Optimizing a nanobody against a glutaredoxin-like protein

Target, a glutaredoxin-like protein (the sequence may be one domain of it): MSTNRRILTKKTENISNFINNYHSDVINEVEESITNNRVVVVGMAYNPHVSKVNKVLGEQGVQFKYLEYGSYFSMWSQRLSIKMFTGFPTYPQVFVDGTLIGGCDDTIKELNEGTLFNDLKKK
Starting binder, a nanobody of 117 residues: QVQLQESGGGLVQPGGSLRLSCAASGSTSGIDAMGWYRQAPGKQRELVAAIVGDDPGPYADSVKGRFTISRDNAKNTVYLQMNSLKPEDTAVYYCTAVKEMLNLQYWGQGTQVTVSS

Structure prediction before any mutation:
Amino acid sequence: MSTNRRILTKKTENISNFINNYHSDVINEVEESITNNRVVVVGMAYNPHVSKVNKVLGEQGVQFKYLEYGSYFSMWSQRLSIKMFTGFPTYPQVFVDGTLIGGCDDTIKELNEGTLFNDLKKK
Amino acid sequence: QVQLQESGGGLVQPGGSLRLSCAASGSTSGIDAMGWYRQAPGKQRELVAAIVGDDPGPYADSVKGRFTISRDNAKNTVYLQMNSLKPEDTAVYYCTAVKEMLNLQYWGQGTQVTVSS
């Protein structure tokens, strides 16, 4: 079976509290969104992969909520906090029914070859 | 590490032009965006222009139509063409580069642009 990604667990209580509260408002928004929407795209401005995945989902008639956190020039810590939360180091981050399915290429592969979008596409 | 080297600054009269260059060297793989900030004395550093890949991104409102950012695809070098310069453009101009995956932003040492009669 798989091993989990290594995450250092021995931390002082003070540092654990800091980590748990690091942009927790952003994390709460992402969690609420993936709970309340079947498809969520988390992205950033000027990122061509974000633009592409949004376009492809739209062309397939998939309804989704788009969350945008800054650009290459702003909201760096907020985007870092999301990467820390999901463990996925790039944008976009795409969620289907609360499951992170990956970025742009992963989403296109799932649309073409998978089943997660089957009842979400318009015919 | 990424090293950024600016050049092309100097003294110019109002209405004149300058072209700034910024060459990136070192571990340049993974740079997503490059751009220019400026800082006048007593003011906060502000974004002037940026380029993502080959696509010009945002320009500051105060420079739109006068400044153009571009990139030499082969050389990890970006340029800022500054036309119709005004005394208000006087500042130290800093090159910056961004690796989004690593959450890293690099800065050059800056080049002085002075617009004065």

Glutaredoxins are small proteins best known for thiol-disulfide redox chemistry. Every structure and every binding outcome described here was computed by a model; none was measured. Residues are numbered sequentially along each chain, so the nanobody numbers do not follow an antibody scheme.

The site on the target combined loop and helix. Its loops supplied Met44, Tyr46, Asn47, Ser71, Tyr72, Phe73, Pro89, Thr90 and Tyr91, and its helices Pro48, Ser51, Trp76, Arg79, Leu80 and Lys83. It was therefore rich in aromatic rings, with a basic pair, Arg79 and Lys83, to one side.

In the starting model, the binder's Asp32 and Ala33 in CDR1 lay against the target's Tyr72, and Ala33 also met Phe73. Framework Leu47 and CDR2 Ala50 packed against Phe73, while Val52 and Pro58 in CDR2 covered Tyr72 and Tyr46 respectively. In CDR3, Val98 touched Tyr72 and Trp76, Met101 touched Thr90, Asn103 touched Leu80 and Gln105 touched Trp76. Glu100 did the most: it packed on Met44 and Tyr72, formed salt bridges with Arg79 and Lys83, and made a hydrogen bond to Lys83 through its own backbone. This design was the first lead.

The first candidate carried G57D/M101F. Gly57, in CDR2, had only grazed the target's Tyr46, and Met101, in CDR3, had packed on Thr90. After G57D/M101F, the binder is predicted to bind more loosely, so the starting design remained the current lead. The model did not place the new side chains reliably enough to read their contacts. The drop cannot be divided between the two swaps, and the contacts do not explain it.

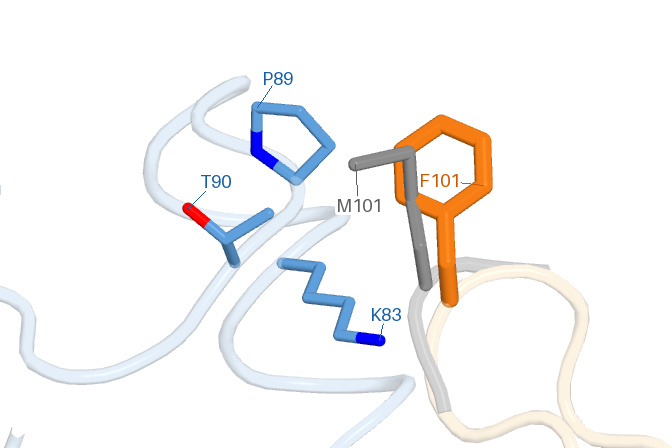
Close-up of M101F, with the old side chain gray, the new one orange, and the target's Lys83, Pro89 and Thr90 blue. In every panel, a dashed line is a polar contact in that particular model; some don't hold up in repeat predictions, and the text doesn't count them.

Next came D32Y/A50V/G57N. Asp32 had packed on the target's Tyr72, Ala50 on Phe73, and Gly57 had only skimmed Tyr46. By the model's reckoning, the D32Y/A50V/G57N variant is a far weaker binder than the current lead, which was kept. No dependable contacts came with the prediction. One possible factor is size, since both Tyr32 and Val50 are bulkier than the residues they replaced.

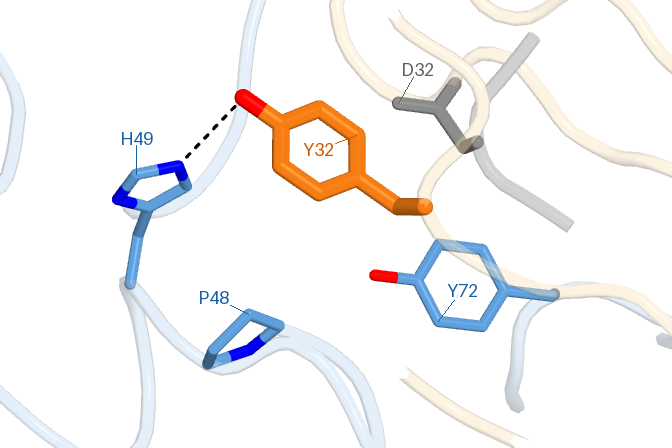
Close-up of D32Y, with the target's Pro48, His49 and Tyr72 drawn.

The following candidate paired A33L with N103Y. Ala33 had sat against the target's Tyr72 and Phe73, and Asn103, in CDR3, against Leu80. Applied to the current lead, A33L/N103Y is predicted to disfavor binding, and the lead stood. Leu33 kept both of its neighbors, Tyr103 held Leu80 and added Trp76, and Val52 picked up Pro48. Against those gains, Val98 lost Trp76 and the backbone hydrogen bond from Glu100 to Lys83 disappeared. The larger side chains may have cost more in displaced neighbors than they earned in new surface.

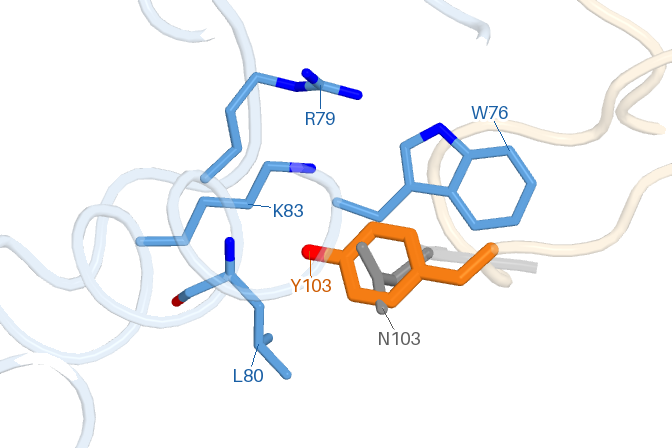
Close-up of N103Y, with the target's Trp76, Arg79, Leu80 and Lys83 drawn.

D32P/E100L/M101F was modelled next. Asp32 had packed on the target's Tyr72 and Met101 on Thr90, while Glu100 had supplied the salt bridges to Arg79 and Lys83 and the backbone hydrogen bond to Lys83, along with its packing on Met44 and Tyr72. In this binder, D32P/E100L/M101F is predicted to reduce binding by a large margin, and the lead was unchanged. The new contacts could not be read with confidence. Leucine has no charge to offer two basic residues, which probably contributed, though three swaps moved together.

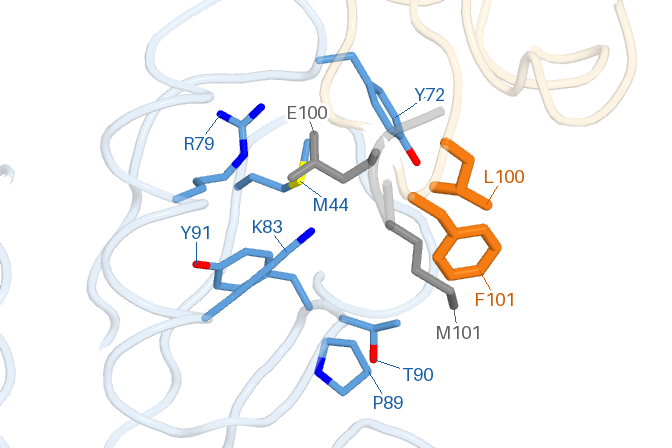
Close-up of E100L and M101F, with the target's Met44, Tyr72, Arg79, Lys83, Pro89, Thr90 and Tyr91 drawn.

The next candidate was G57R/P58V/N103Y. Gly57 had brushed the target's Tyr46, Pro58 had packed on that same ring, and Asn103 had packed on Leu80. After G57R/P58V/N103Y, the binder is expected to bind more loosely, and the current lead was retained. The predicted pose was too uncertain to show what replaced the old contacts. Nothing in it singles out one swap as the cause.

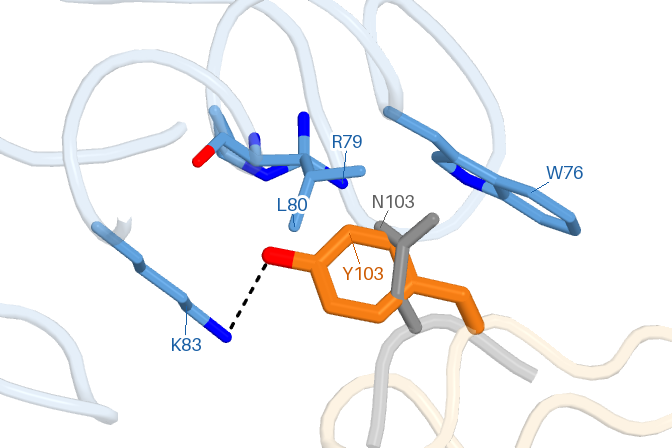
Close-up of N103Y in this candidate, with the target's Trp76, Arg79, Leu80 and Lys83 drawn.

Two CDR3 swaps followed, M101R/Q105D. Met101 had packed on the target's Thr90, and Gln105 on Trp76. By the model's reckoning, the M101R/Q105D variant is a weaker binder than the current lead, so neither swap was carried forward. Contacts were again unreliable. An arginine at 101 would bring positive charge toward the neighborhood of the target's Lys83, a plausible source of repulsion, but its share cannot be separated from that of Asp105.

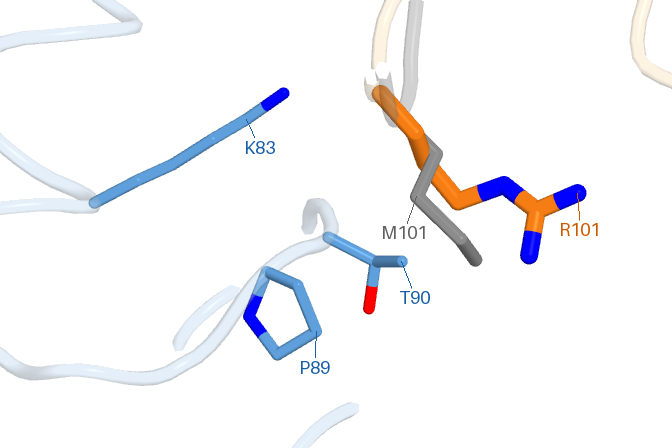
Close-up of M101R, with the target's Lys83, Pro89 and Thr90 drawn.

M34Y/D54M/Q105R came next. Met34, in CDR1, and Asp54, in CDR2, had made no steady contact with the target, whereas Gln105 had packed on Trp76. Applied to the current lead, M34Y/D54M/Q105R is predicted to favor binding, and this candidate became the new lead. Tyr34 just reached Phe73, Met54 still touched nothing steadily, and Arg105 stayed on Trp76. Arginine's long, cationic side chain can suit an aromatic surface such as tryptophan, though the gain belongs to the three swaps as a set.

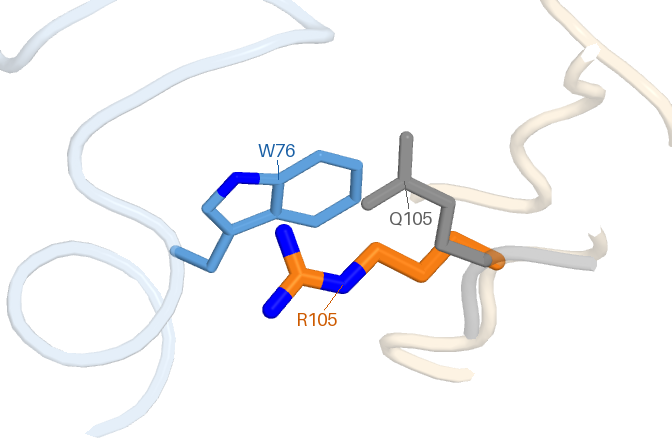
Close-up of Q105R, with the target's Trp76 drawn.

From that lead, the next candidate took Y34M/V52A/R105D, the first of these restoring the original methionine. Tyr34 had touched the target's Phe73 lightly, Val52 had packed on Tyr72, and Arg105 on Trp76. In this binder, Y34M/V52A/R105D is predicted to reduce binding by a large margin, and the lead kept Tyr34, Val52 and Arg105. All three new residues still met the same target neighbors. The contact list therefore does not account for the size of the fall; alanine's smaller surface and the reversed charge at 105 are possible contributors.

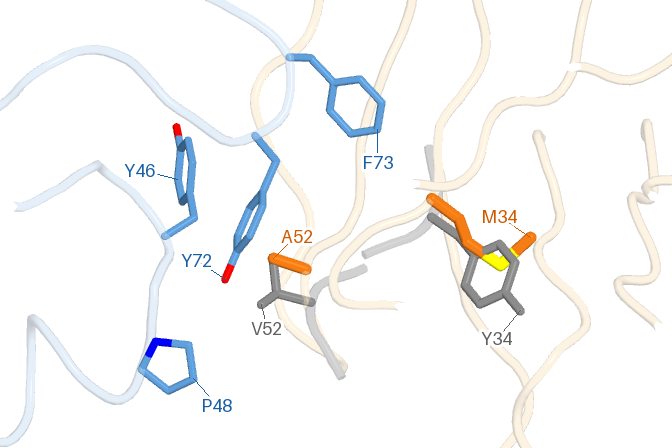
Close-up of V52A and Y34M, with the target's Tyr46, Pro48, Tyr72 and Phe73 drawn.

D32L/R105V was tried next. Asp32 had packed on the target's Tyr72 and Arg105 on Trp76. After D32L/R105V, the binder is predicted to bind much more loosely, and the current lead held. The interface was not placed with confidence. Both swaps exchanged a charged side chain for a greasy one, and valine is also far shorter than arginine, so it may cover less of Trp76.

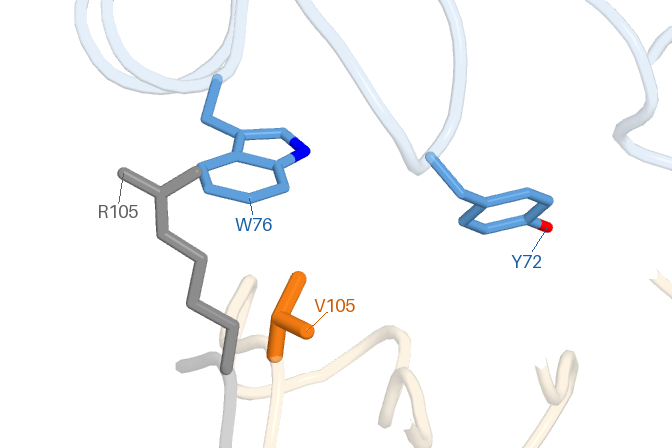
Close-up of R105V, with the target's Tyr72 and Trp76 drawn.

The next set was V52I/P58Y/R105L. Val52 had packed on the target's Tyr72, Pro58 on Tyr46, and Arg105 on Trp76. By the model's reckoning, the V52I/P58Y/R105L variant is a far weaker binder than the current lead, which was left as it was. No trustworthy contacts were available for the new side chains. Isoleucine and tyrosine both add bulk in CDR2, which may crowd that loop, but the three effects cannot be told apart.

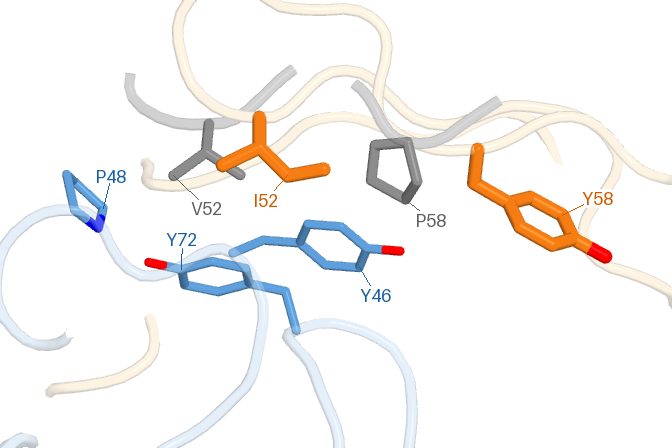
Close-up of V52I and P58Y, with the target's Tyr46, Pro48 and Tyr72 drawn.

G57L/L104R followed. In the current lead, neither Gly57 in CDR2 nor Leu104 in CDR3 had a steady contact with the target. Applied to the current lead, G57L/L104R is predicted to favor binding, and both swaps were carried forward. Leu57 now packed on Tyr46, while Arg104 still made no steady contact. A hydrophobic side chain laid against an aromatic ring is a reasonable explanation for part of the gain, and what Arg104 added is unclear.

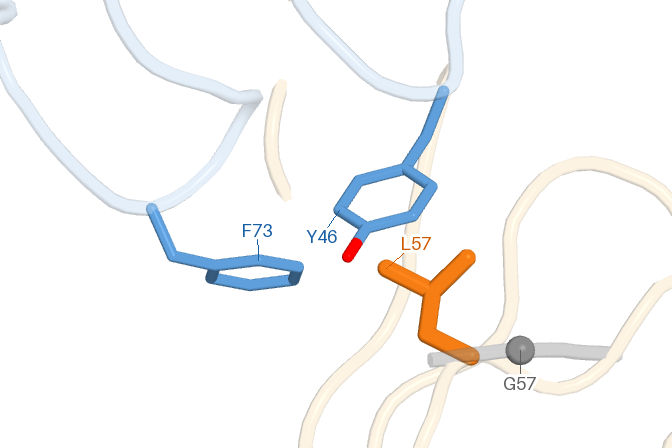
Close-up of G57L, with the target's Tyr46 and Phe73 drawn.

The next candidate, L57I/T96V/R105Y, adjusted three positions. Leu57 had packed on the target's Tyr46, Thr96 in CDR3 had only grazed Phe73, and Arg105 had packed on Trp76. In this binder, L57I/T96V/R105Y is predicted not to alter binding appreciably, so the lead stayed in place. Ile57 reached both Tyr46 and Phe73, Val96 packed on Phe73, and Tyr105 kept Trp76 while its side chain hydrogen-bonded to the backbone of Tyr72. Tyrosine, being aromatic and polar, may stand in for arginine here, although the extra contacts brought no predicted gain.

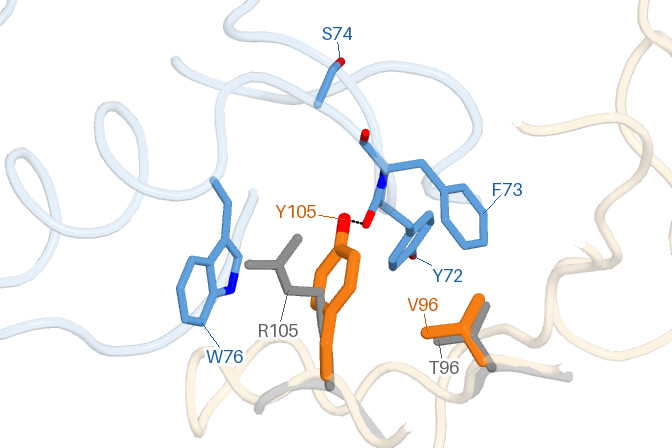
Close-up of R105Y and T96V, with the target's Tyr72, Phe73, Ser74 and Trp76 drawn.

V52S/M101S came next. Val52 had packed on the target's Tyr72, and Met101, in the current lead, on Pro89 and Thr90. After V52S/M101S, the binder is expected to bind more loosely, and the lead remained. Ser52 only grazed Tyr46 and Tyr72, and Ser101 made light contact with Lys83, Pro89 and Thr90, although Asn103 gained a hydrogen bond to Lys83. Two hydrophobic side chains had given way to small polar ones, so lost packing is a possible reason.

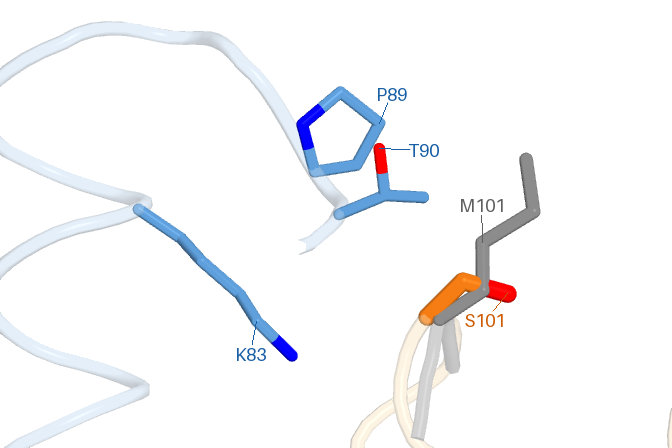
Close-up of M101S, with the target's Lys83, Pro89 and Thr90 drawn.

The same two swaps then returned with a third, as V52S/D55G/M101S. Val52 and Met101 had the contacts just described, and Asp55, in CDR2, had no steady contact with the target. By the model's reckoning, the V52S/D55G/M101S variant is a stronger binder than the current lead, and it took over that role. Ser52 now packed on Tyr72 and used its side chain to hydrogen-bond to the backbone of Tyr46. Met54 gained packing on Tyr46, Asn47 and Pro48, while Ser101 still touched its neighbors only lightly. This candidate differed from the previous one by D55G alone, so the glycine accounts for the predicted difference between them, perhaps by letting the loop settle differently.

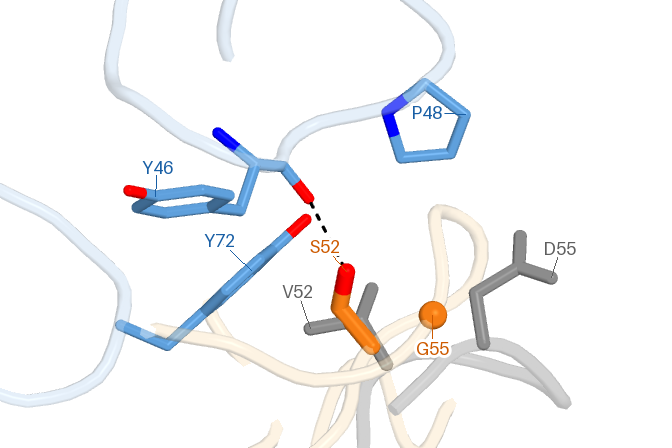
Close-up of V52S and D55G, with the target's Tyr46, Pro48 and Tyr72 drawn.

L57Y/T96Y/E100L was built on that lead. Leu57 had packed on the target's Tyr46 and Phe73, Thr96 on Phe73, and Glu100 on Met44, Tyr72 and Arg79, with its salt bridges to Arg79 and Lys83. Applied to the current lead, L57Y/T96Y/E100L is predicted to disfavor binding strongly, and the lead was kept. Tyr57 held both old contacts, and the Tyr96 side chain gained a hydrogen bond to the backbone of Tyr72. Leu100 kept the backbone hydrogen bond to Lys83 but lost both salt bridges. Asn103 moved onto Trp76 and gave up its hydrogen bond to Lys83, and Ala33 and Val98 lost Phe73. The missing negative charge is the likeliest single factor, though not an isolated one.

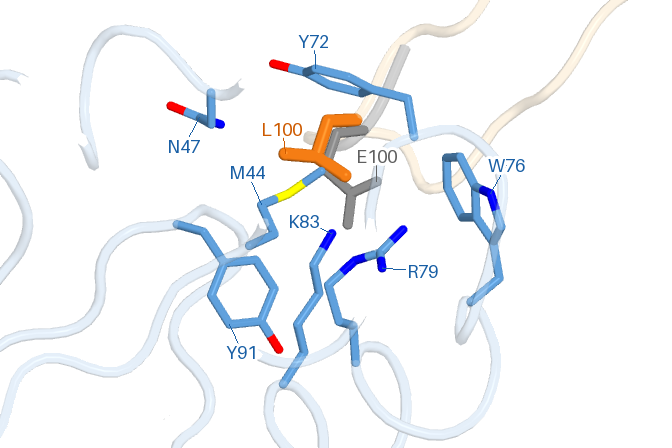
Close-up of E100L, with the target's Met44, Asn47, Tyr72, Trp76, Arg79, Lys83 and Tyr91 drawn.

The next candidate was A33T/A50V/R105V. Ala33 had packed on the target's Tyr72 and Phe73, Ala50 on Phe73, and Arg105 on Trp76. In this binder, A33T/A50V/R105V is predicted to reduce binding by a large margin, and the lead did not change. The model gave no reliable view of the new contacts. Threonine and valine are both larger than alanine, so crowding near Phe73 may have mattered, alongside the loss of arginine at 105.

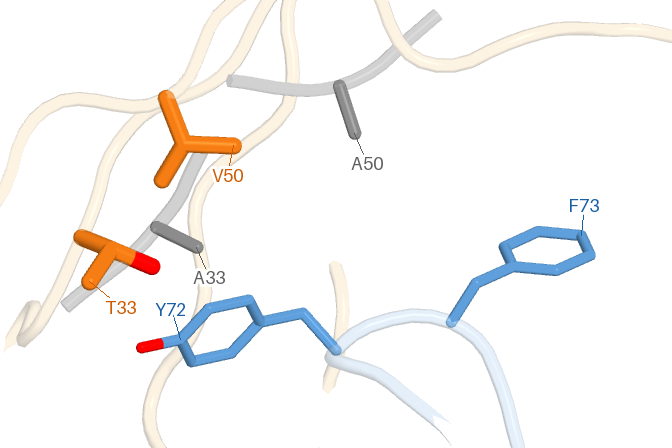
Close-up of A33T and A50V, with the target's Tyr72 and Phe73 drawn.

P58E/R105Q followed. Pro58 had packed on the target's Tyr46, and Arg105 on Trp76. After P58E/R105Q, the binder is predicted to bind much more loosely, and both original residues were retained. Glu58 left Tyr46 and merely grazed Ser71, whereas Gln105 stayed on Trp76. The binder's Tyr37 gained Phe73, but Leu57 lost it, and Asn103 lost its hydrogen bond to Lys83. Trading proline's nonpolar surface for a charged side chain probably weakened the cover over Tyr46.

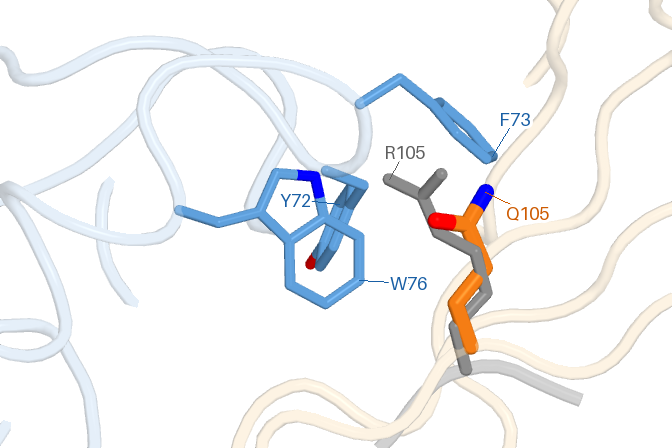
Close-up of R105Q, with the target's Tyr72, Phe73 and Trp76 drawn.

A33H/L57F/R104S was modelled next. Ala33 had packed on the target's Tyr72 and Phe73, Leu57 on Tyr46 and Phe73, and Arg104 had made no steady contact. By the model's reckoning, the A33H/L57F/R104S variant is a far weaker binder than the current lead, which stayed in place. His33 kept both contacts, Phe57 kept only Tyr46, and Ser104 grazed Trp76. Pro58 shifted from Tyr46 to Phe73, Asn103 gained Trp76, and the Arg105 side chain gained a hydrogen bond to the backbone of Tyr72. Ser52 lost Tyr72, and Val98 lost Phe73. Bulkier rings at 33 and 57 may have disturbed the packing around them.

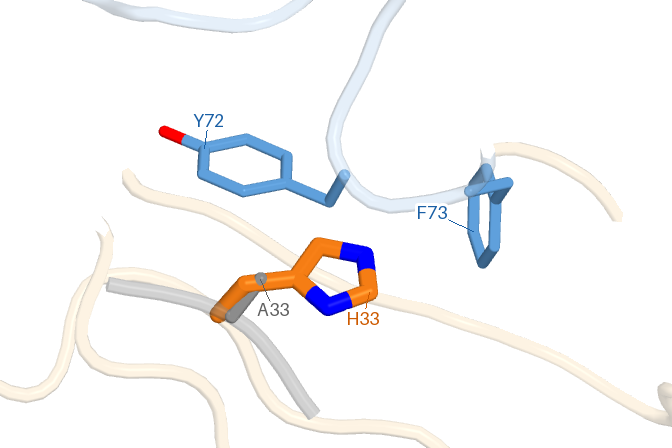
Close-up of A33H, with the target's Tyr72 and Phe73 drawn.

The lead that survived, and the best design overall, was therefore the one set by V52S/D55G/M101S. Relative to the start it carries M34Y/V52S/D54M/D55G/G57L/M101S/L104R/Q105R, and it is predicted to bind far more strongly than the starting design.

Final binder: QVQLQESGGGLVQPGGSLRLSCAASGSTSGIDAYGWYRQAPGKQRELVAAISGMGPLPYADSVKGRFTISRDNAKNTVYLQMNSLKPEDTAVYYCTAVKESLNRRYWGQGTQVTVSS

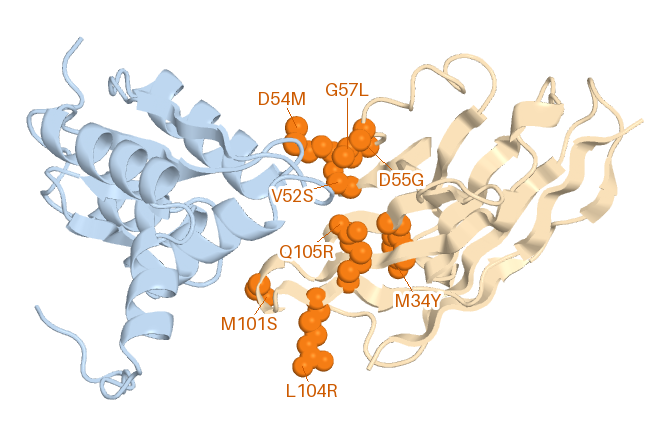
The whole final complex, with the target pale blue, the binder pale orange, and the side chains that differ from the start shown as orange spheres.

Taken together, the predictions favor a binder that covers the target's aromatic patch with compact, mostly nonpolar side chains and answers its basic pair with an acid. Glu100 faces Arg79 and Lys83, and both candidates with leucine there fell far behind, each time in company. At 33 and 50, beside Tyr72 and Phe73, the predictions favor alanine; every larger residue tried came with a loss. Asp32 against Tyr72 and Pro58 against Tyr46 also look best left alone, since no set that replaced either one held its ground.

At 57, a branched aliphatic residue suits Tyr46 and Phe73: leucine came with a gain and isoleucine with no change, while the sets with polar, charged or aromatic residues there lost. At 105, beside Trp76, arginine is favored and tyrosine looks tolerable, whereas sets with aspartate, valine or leucine all fell, as did the one that returned to glutamine. Serine at 52 and 101 appears useful only with glycine at 55, the one effect here that a direct comparison isolates. Asn103 is better kept than enlarged to tyrosine. What Tyr34 and Arg104 contribute remains open, because neither was tested alone. The things to avoid are added bulk around Phe73, lost negative charge opposite Arg79 and Lys83, and an acid set against Trp76.